# A nanobody against an archaeal DUF424 protein

A phenylalanine sits on a helix beside a set of strands bearing leucines, isoleucines and glutamines. Together with nearby loops, they form the site considered here on the target, a DUF424 domain-containing protein from Archaea. The binder is a nanobody of 118 residues. All structures are predicted, and every effect comes from comparing computed interfaces, with nothing measured.

Target sequence: MALILKLHKTADSRKLVCVTDSDLLGKVFEDGSKQLDFSSAFYNGEEAGEDLIGKHVRSCYIAIFSGTEAVTLGLRLGAIEKENVLVVKGVPQGQCLVLNAVFR

Starting nanobody: EVQLVESGGGLVQPGRSLTLSCAASGFTFSTSISGWYRQAPGKQRELVAAINYRQSGSADSVKGRFTISRDNAKNSIYLQMNSLRPEDTALYYCARFAQVGGGYSYVWGQGTQVTVSS

Co-folded model of the target and the binder:
């Protein structure tokens, strides 16, 4: 199982980072009003190691961690916390707003 | 459908305070990245404050004067604006970074006008 890194630019040209477990790509998870849709090109990027991912997370505006392995990395980096991880049909996702990058 | 409704803007004298409110439907603020942006005439829209599940912060230009907060029971975020200055005059937007389709995008309200004039 690999971590997939996808980089985006926001409307104001800032870096957004998606880190996604590779086995989630192509799948959709729904539970009432909550949905995680990994069939989107939004999450479809390239396999990357934790060092490269960490570099991008530290320099990004927003980071989104999807799946058990990605969320574990996000927790280890201190980017997200357990109390604020969304879970849909057993699939975790955490989001981080990197305030240093946003307000500099 | 996700909707954001701002309120609380108005005409105020310099040095006074206002509280802006943003109510959301179709999502919860407690699990999302949200914020307040402003746009003055002829200028680019700028982020003034942001909040997620744990972290909040304000732009250096408003630091110590503007504070963002969230009320999870009312599914709302707020911007407390103290010591208002004429340069704070702008259209203020509530924004949520939300999953739209299979990706993420900002969802914006219509904005609420704040005018600071002596």
């Amino acid at each position: 199982m690999a971590l997939i890194l996808k980089l985006h630019k926001t409307a104001d040209s800032r870096k957004l980072v998606c880190v996604t477990d590779s086995d989630l790509l192509g799948k959709v998870f729904e539970d009432g009003s909550k949905q995680l849709d990994f069939s989107s090109a939004f999450y479809n990027g390239e396999e990357a190691g934790e060092d490269l991912i960490g570099k991008h997370v530290r320099s990004c505006y927003i980071a989104i961690f999807s799946g058990t392995e990605a969320v574990t990395l996000g927790l280890r980096l201190g980017a997200i916390e357990k109390e604020n991880v969304l879970v849909v049909k057993g699939v975790p996702q955490g989001q981080c707003l990197v305030l240093n990058a946003v307000f500099r | 459908e996700v909707q954001l409704v701002e309120s609380g803007g108005g005409l105020v004298q310099p040095g006074r305070s206002l509280t802006l409110s943003c109510a959301a439907s179709g999502f919860t603020f407690s699990t999302s990245i949200s914020g307040w942006y402003r746009q003055a005439p002829g200028k680019q829209r700028e982020l003034v404050a942001a909040i997620n599940y744990r972290q909040s912060g304000s732009a250096d230009s408003v630091k110590g004067r503007f504070t963002i907060s969230r009320d999870n029971a009312k599914n709302s975020i707020y911007l407390q604006m103290n010591s208002l200055r004429p340069e704070d005059t702008a259209l203020y937007y509530c924004a949520r970074f939300a999953q739209v389709g299979g990706g993420y995008s900002y969802v914006w309200g219509q904005g609420t006008q704040v005018t600071v004039s002596s």

Numbering runs sequentially along each chain and follows no antibody scheme. All substitutions are in the binder, whose variable loops are CDR1, CDR2 and CDR3. Each design is made from, and compared with, the best so far, called the working design.

At the start, binder Ile33, Ala50 and Phe97 cover a hydrophobic patch formed by target Leu16, Ile62 and Leu97. Binder Tyr53 and Arg54 lie against target Glu81, while binder Tyr104 meets the target's helical Phe42 and nearby Ile64.

## The loops around the target's strands

Could Thr31 to Ile, Ser32 to Gly and Asn52 to Gly together weaken the interaction?

Result: Unlikely; they are predicted to strengthen it, and this becomes the working design. All three original residues graze target Gln95. Afterwards, Ile31 brushes target Asn84, Gly32 has no lasting contact, and Gly52 stays just within reach of target Leu97.

The gains lie elsewhere: binder Tyr37 hydrogen-bonds to target Asp12, and binder Leu47 and Tyr53 meet target Arg14 and Glu83, respectively. The glycines may let the loops settle differently, but no single substitution can take the credit.

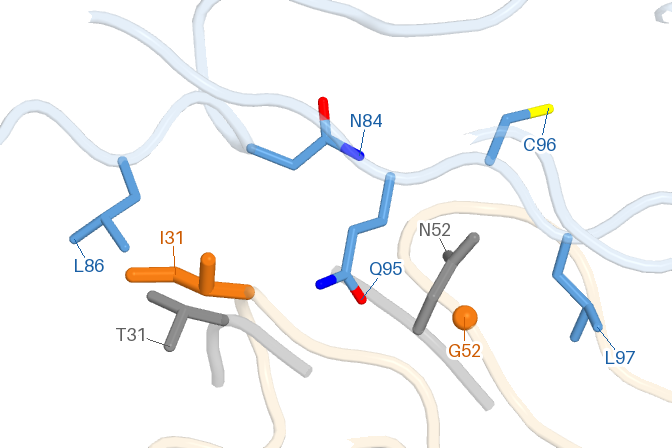
Asn52 to Gly and Thr31 to Ile, with old side chains in gray, new in orange, and target residues including Asn84, Gln95 and Leu97 in blue. Here and below, any dashes link polar atoms that lie close in one sampled model; the text counts only contacts that most of the models share.

What effect do Ile33 to Thr, Gly102 to Gln and Gly103 to Met have on binding?

Result: Unfavourable: predicted binding suffers. Thr33 still rests on target Ile62 and Leu97, but trades packing against target Gln95 and Cys96 for hydrogen bonds to Gln95. Gln102 adds hydrogen bonds to target Asp37 and Ser40, Met103 leans on target Phe42, and binder Phe97 leaves target Ile64. The new polar bonds may not repay the cost of shedding water, though the three effects cannot be separated.

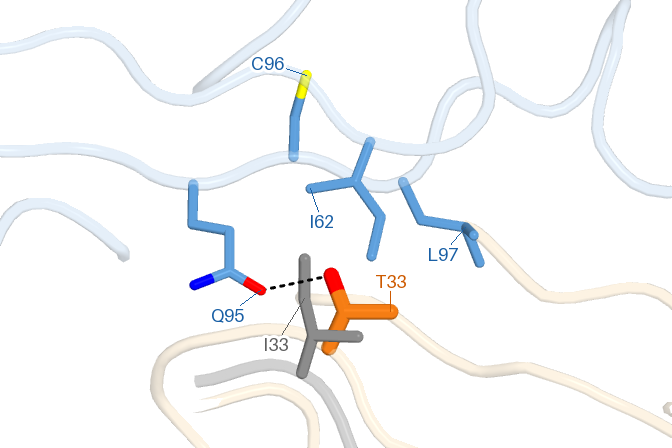
Ile33 to Thr beside target Ile62, Gln95, Cys96 and Leu97.

## CDR2 and its neighbours on the target

If we change Gln55 to Tyr, do we lose affinity?

Result: Yes, predicted affinity falls steeply. Gln55 hydrogen-bonds to the backbone of target Leu99, whereas the tyrosine variant cannot be placed reliably on the target. A slim, flexible amide probably reaches that backbone more easily than a bulky ring can.

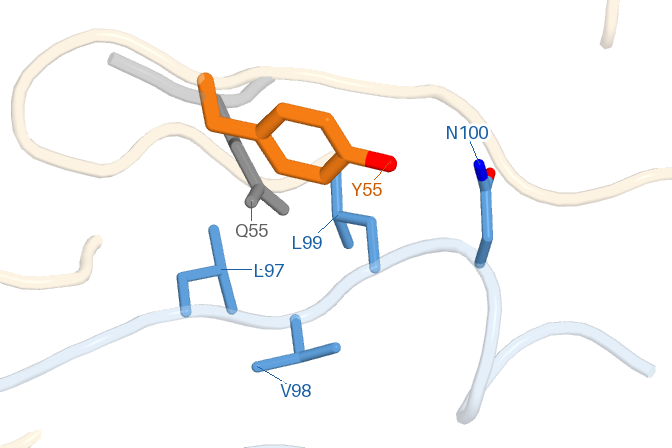
Gln55 to Tyr, overlaid on the working design's pose, near target Leu97, Val98 and Leu99.

Could Tyr53 to Asp cost the binder some of its grip?

Result: No, the modelled grip tightens, and Asp53 joins the working design. Tyr53 spreads across target Glu81, Glu83 and Asn84, while aspartate keeps only Asn84. Binder Tyr104 gains a hydrogen bond to target Gln95 as binder Ile33 stops packing there. A short polar residue may suit this polar loop, although the contacts do not explain why a negative charge does well near glutamates.

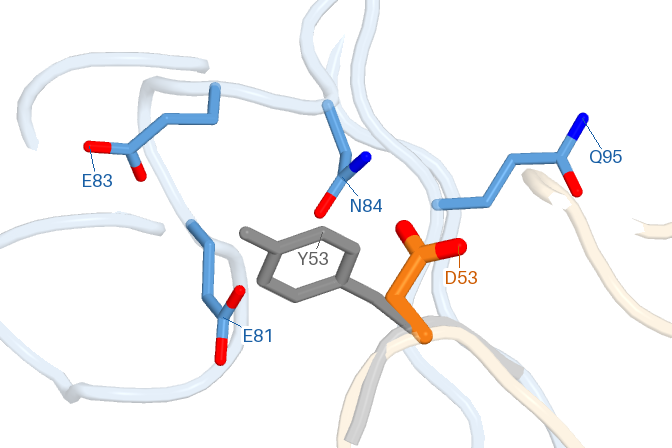
Tyr53 to Asp beside target Glu81, Glu83 and Asn84.

Could Ser56 to Thr weaken the interaction with the target?

Result: Yes, it is predicted to weaken it greatly. Serine grazes target Leu99, and threonine grazes target Leu97 in a shifted complex. Binder Tyr37 loses its bond to target Asp12, and binder Arg54 and Tyr104 lose packing against target Glu81 and Gln93, respectively. An extra methyl group appears enough to unsettle distant contacts.

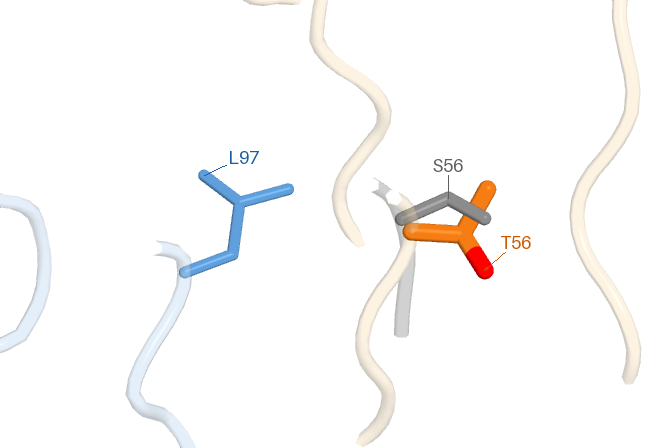
Ser56 to Thr near target Leu97, with the earlier binder overlaid on the new pose.

## CDR3 and CDR1 over the hydrophobic surface

How does Tyr104 to Leu affect binding?

Result: Unfavourably: computed binding declines. Tyrosine lays its ring against target Phe42, Ile64 and Gln93 and hydrogen-bonds to target Gln93 and Gln95. Leucine keeps only the hydrophobic partners, and binder Gln99 also loses its bond to the backbone of target Gln35. This spot seems to reward a nonpolar body with a polar tip.

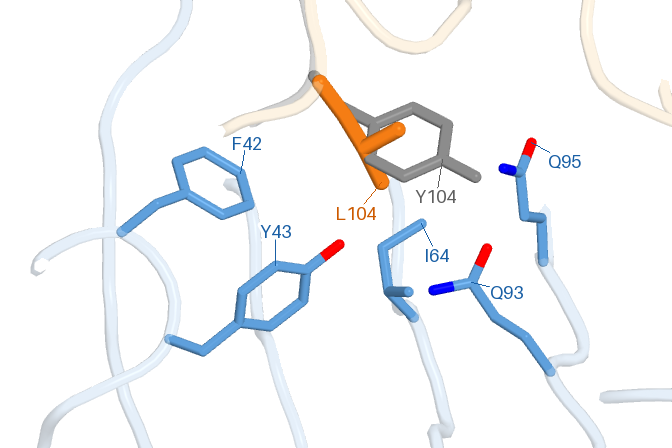
Tyr104 to Leu among target Phe42, Ile64, Gln93 and Gln95.

If we change Ile33 to Met, does affinity drop?

Result: Yes, it is expected to drop sharply. Isoleucine sits against target Ile62 and Leu97, and with methionine no dependable arrangement of the complex emerges. Both residues are hydrophobic, so the compact, branched shape of isoleucine probably matters as well as its chemistry.

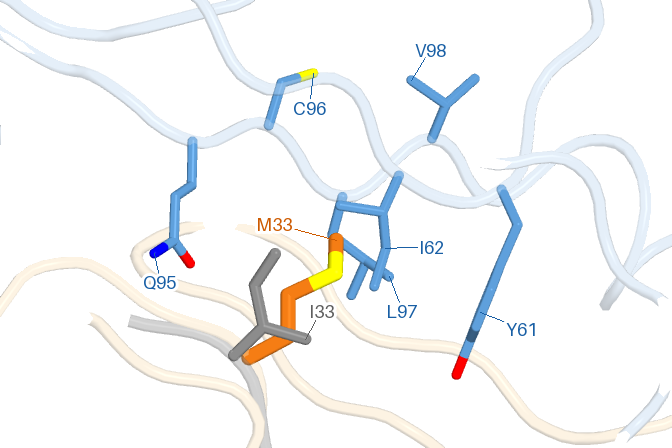
Ile33 to Met, overlaid on the working design's pose, near target Ile62, Gln95 and Leu97.

Could Tyr104 to Ser loosen the binder's hold?

Result: Yes, the predicted hold loosens greatly, and the binder's placement becomes uncertain. Serine retains a hydroxyl but is presumably too short to cover target Phe42 and Ile64 or reach the glutamines beside them. The milder loss with leucine suggests that hydrophobic bulk supplies much of tyrosine's value.

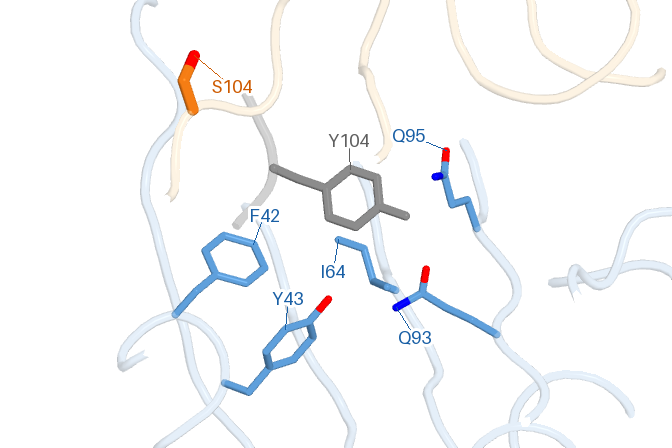
Tyr104 to Ser, overlaid on the working design's pose, near target Phe42, Ile64 and Gln93.

Could Tyr106 to Met weaken the interaction?

Result: Yes, a much weaker interaction is predicted. In the working design, Tyr106 both rests against and hydrogen-bonds to target Tyr61. Methionine finds no steady partner, and binder Tyr37 loses its bond to target Asp12. A flexible thioether apparently replaces neither the flat ring nor its hydroxyl.

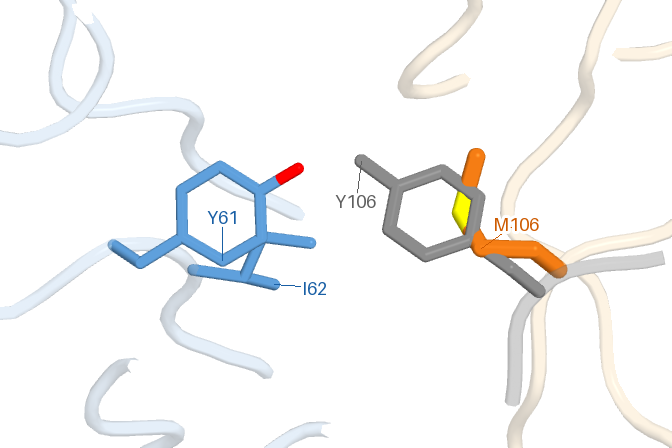
Tyr106 to Met beside target Tyr61 and Ile62.

What does Gly102 to Tyr do to binding?

Result: The effect is unfavourable: modelled binding suffers. The backbone hydrogen bond to target Ser40 survives, and the ring adds packing there. However, binder Tyr104 loses its packing against target Gln93 and its bond to target Gln95, and binder Gln99 releases the backbone of target Gln35. The local gain may come at the expense of the loop's overall fit.

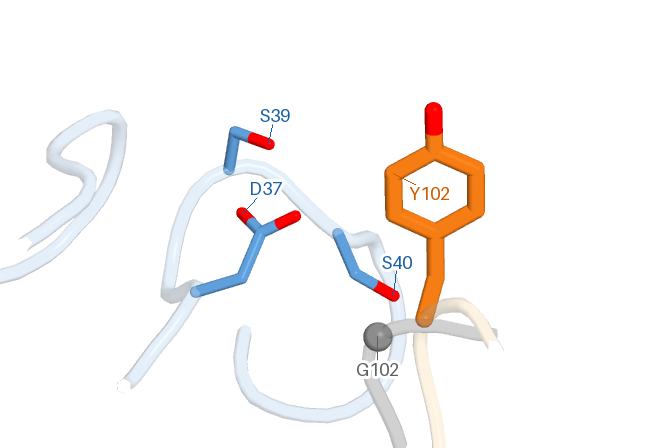
Gly102 to Tyr near target Asp37, Ser39 and Ser40.

## Around target Leu97 and Gln93

If we change Ile51 to Val, do we lose affinity?

Result: No, we gain predicted affinity, and Val51 enters the working design. Either residue only skims target Leu97, so the benefit is probably indirect. Binder Asp53 gains a hydrogen bond to target Asn84, the backbone of binder Leu47 bonds to target Asp12, and binder Ile33 again meets target Gln95.

Meanwhile, binder Tyr37, Gln99 and Tyr104 give up bonds to target Asp12, Gln35 and Gln95, respectively. Those bonds therefore look dispensable, and their loss alone may not explain the earlier setbacks.

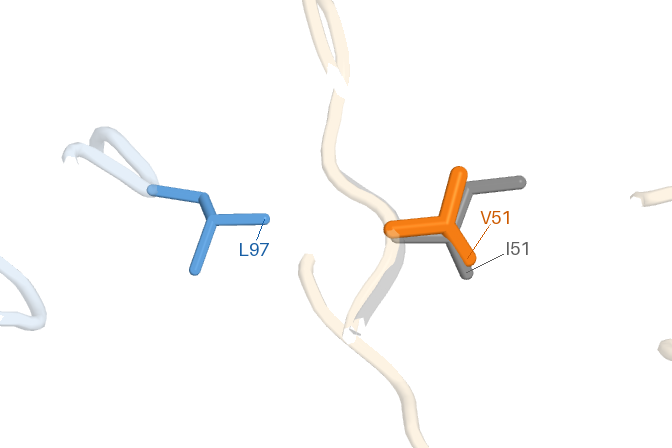
Ile51 to Val beside target Leu97.

Could Gly52 to Asn cost the binder some of its grip?

Result: Yes, the computed grip is far looser. Glycine makes only glancing contact with target Leu97, yet restoring the starting asparagine leaves no trustworthy bound structure. The loop as it now stands may need glycine's small size or backbone freedom, even though the starting loop accommodates asparagine.

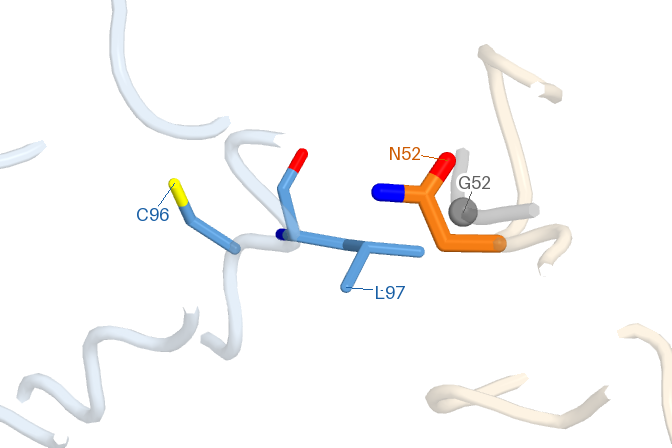
Gly52 to Asn beside target Cys96 and Leu97.

Could Gln99 to Glu weaken the interaction with the target?

Result: Yes, it is expected to weaken it severely. Gln99 hydrogen-bonds to target Gln93, whereas glutamate merely brushes target Gln35, Leu36 and Asp37. Binder Asp53 and Gln55 also lose their hydrogen bonds to the target. Glutamate has nearly the same shape, so the likely causes are the missing amide donor and a negative charge near target Asp37.

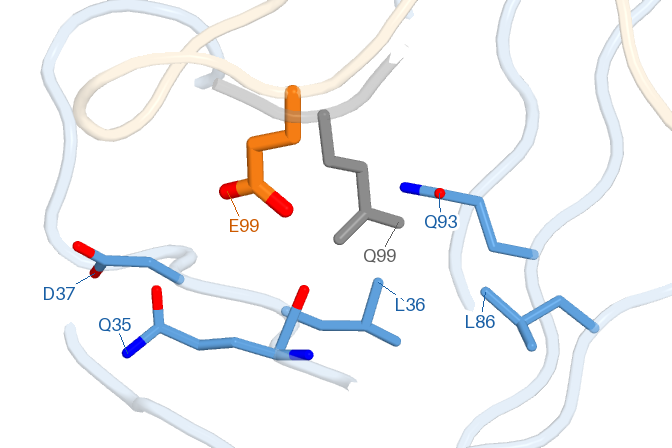
Gln99 to Glu near target Gln35, Leu36, Asp37 and Gln93.

With Val51 now in place, how does Ser56 to Thr affect binding?

Result: Very unfavourably: predicted binding again suffers badly. Both residues touch target Leu97 lightly, but binder Gln55 loses its bonds to the backbone of target Leu97 and Val98, and binder Asp53 its bond to target Asn84. A large loss in both backgrounds suggests that threonine's branch disturbs the shape of CDR2.

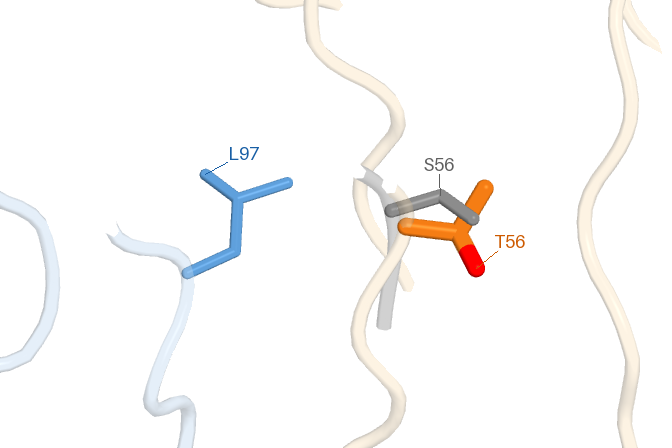
Ser56 to Thr beside target Leu97, with the earlier binder superposed on the new pose.

## Target Phe42 and the wider interface

If we combine Val51 to Ile, Asp53 to Tyr and Tyr104 to Leu, do we lose affinity?

Result: Yes, modelled affinity falls a long way. Ile51 still skims target Leu97, and Tyr53 regains target Glu81 and Glu83 but lacks the hydrogen bond to target Asn84. Leu104 keeps target Phe42 and Ile64 while losing Gln93. Binder Arg54 and Gln55 also let go of the target's backbone. The outcome agrees with the earlier single substitutions at all three positions.

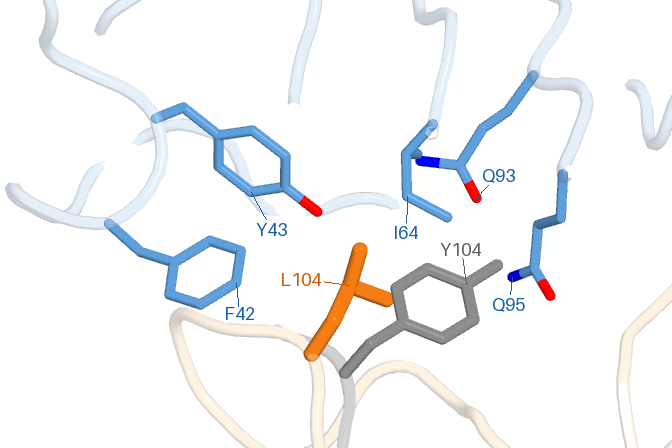
Tyr104 to Leu beside target Phe42, Tyr43, Ile64 and Gln93.

Could Gly103 to Asp loosen the binder's grip?

Result: Yes, much of the predicted grip is lost. Gly103 lies lightly against target Ser40 and Phe42, and the aspartate variant has no well-defined position on the target. A carboxylate may be poorly hydrated beside that ring, or the loop may need glycine to make its turn.

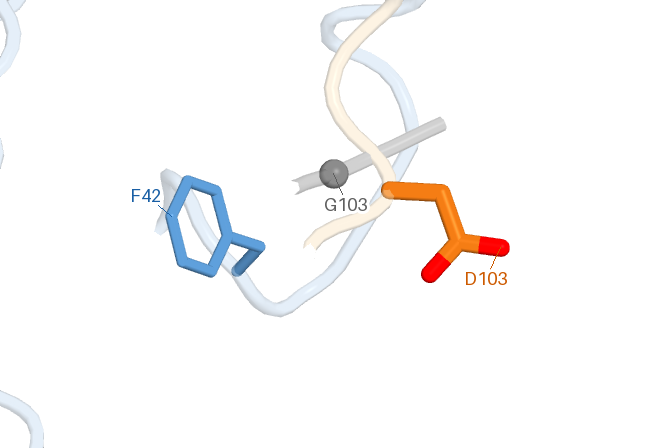
Gly103 to Asp beside target Phe42.

Could Gln99 to Ala, Tyr104 to His and Tyr106 to Ile together weaken the interaction?

Result: Yes, the prediction is for a far weaker one, with no reliable complex to inspect. The substitutions replace side chains that hydrogen-bond to target Gln93 and cover target Phe42, Ile64 and Tyr61. CDR3 probably loses several supports at once, but the share of each is unknown.

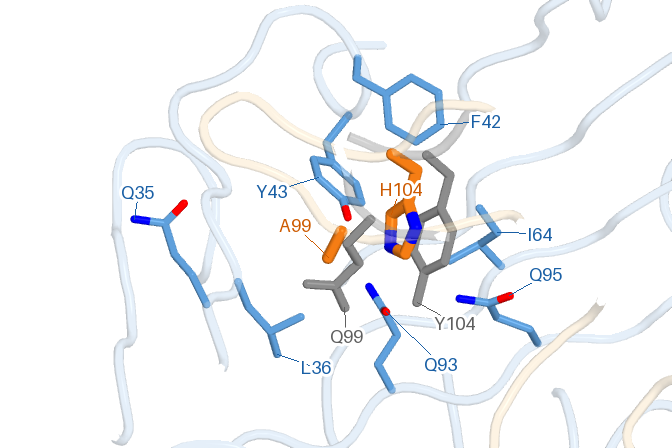
Tyr104 to His and Gln99 to Ala near target Gln35, Phe42, Ile64 and Gln93.

What is the effect of Gly32 to Tyr, Gly103 to Leu and Tyr104 to Glu?

Result: Strongly unfavourable: computed binding is much poorer. The binder shifts, Tyr32 only grazes target Gln35 and Gln95, and neither Leu103 nor Glu104 holds a steady contact. Binder Ile31 picks up target Lys34 and Gln95, but binder Tyr37 loses its bond to target Tyr61. A charge at position 104 plausibly fits the hydrophobic surface badly, although this design does not isolate it.

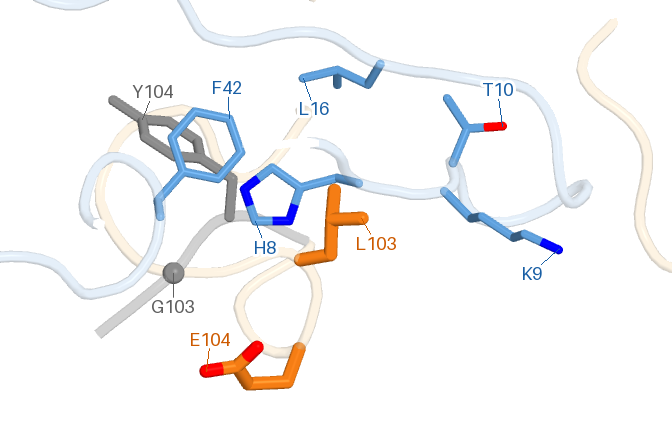
Tyr104 to Glu and Gly103 to Leu near target Thr10, Leu16 and Phe42, with the earlier binder overlaid on the new pose.

## The interface as a whole

The best design is the working design formed by Ile51 to Val, which also carries Thr31 to Ile, Ser32 to Gly, Asn52 to Gly and Tyr53 to Asp. It is predicted to bind far better than the start, and its interface is modelled with confidence.

Final sequence: EVQLVESGGGLVQPGRSLTLSCAASGFTFSIGISGWYRQAPGKQRELVAAVGDRQSGSADSVKGRFTISRDNAKNSIYLQMNSLRPEDTALYYCARFAQVGGGYSYVWGQGTQVTVSS

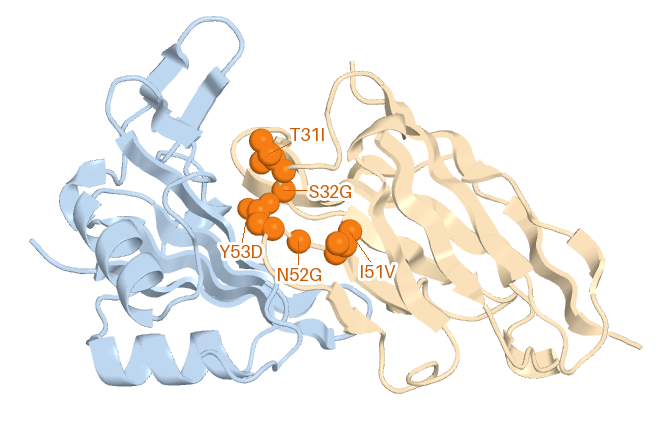
The final complex, with the target in pale blue, the binder in pale orange and side chains that differ from the start as orange spheres.

The predictions favour a closely fitted hydrophobic centre, with binder Ile33, Ala50 and Phe97 covering target Leu16, Ile62, Ile64 and Leu97. They prefer tyrosine at binder position 104, where it spans target Phe42, Ile64 and Gln93, and at 106, where it joins framework Tyr37 and Leu47 around target Tyr61.

Around that centre, they favour matched polar groups. Binder Gln55 bonds to the target's backbone, and neutral Gln99 to target Gln93. Binder Asp53 pairs with target Asn84, and binder Arg54, which is never varied, forms a salt bridge with target Glu81.

Within the binder's loops, the predictions favour the smaller options: valine at 51, serine at 56, and glycine at 52, 102 and 103. They argue against added bulk at these positions, methionine at 33, tyrosine at 55, negative charge at 99 or 103, and the loss of either Tyr104 or Tyr106.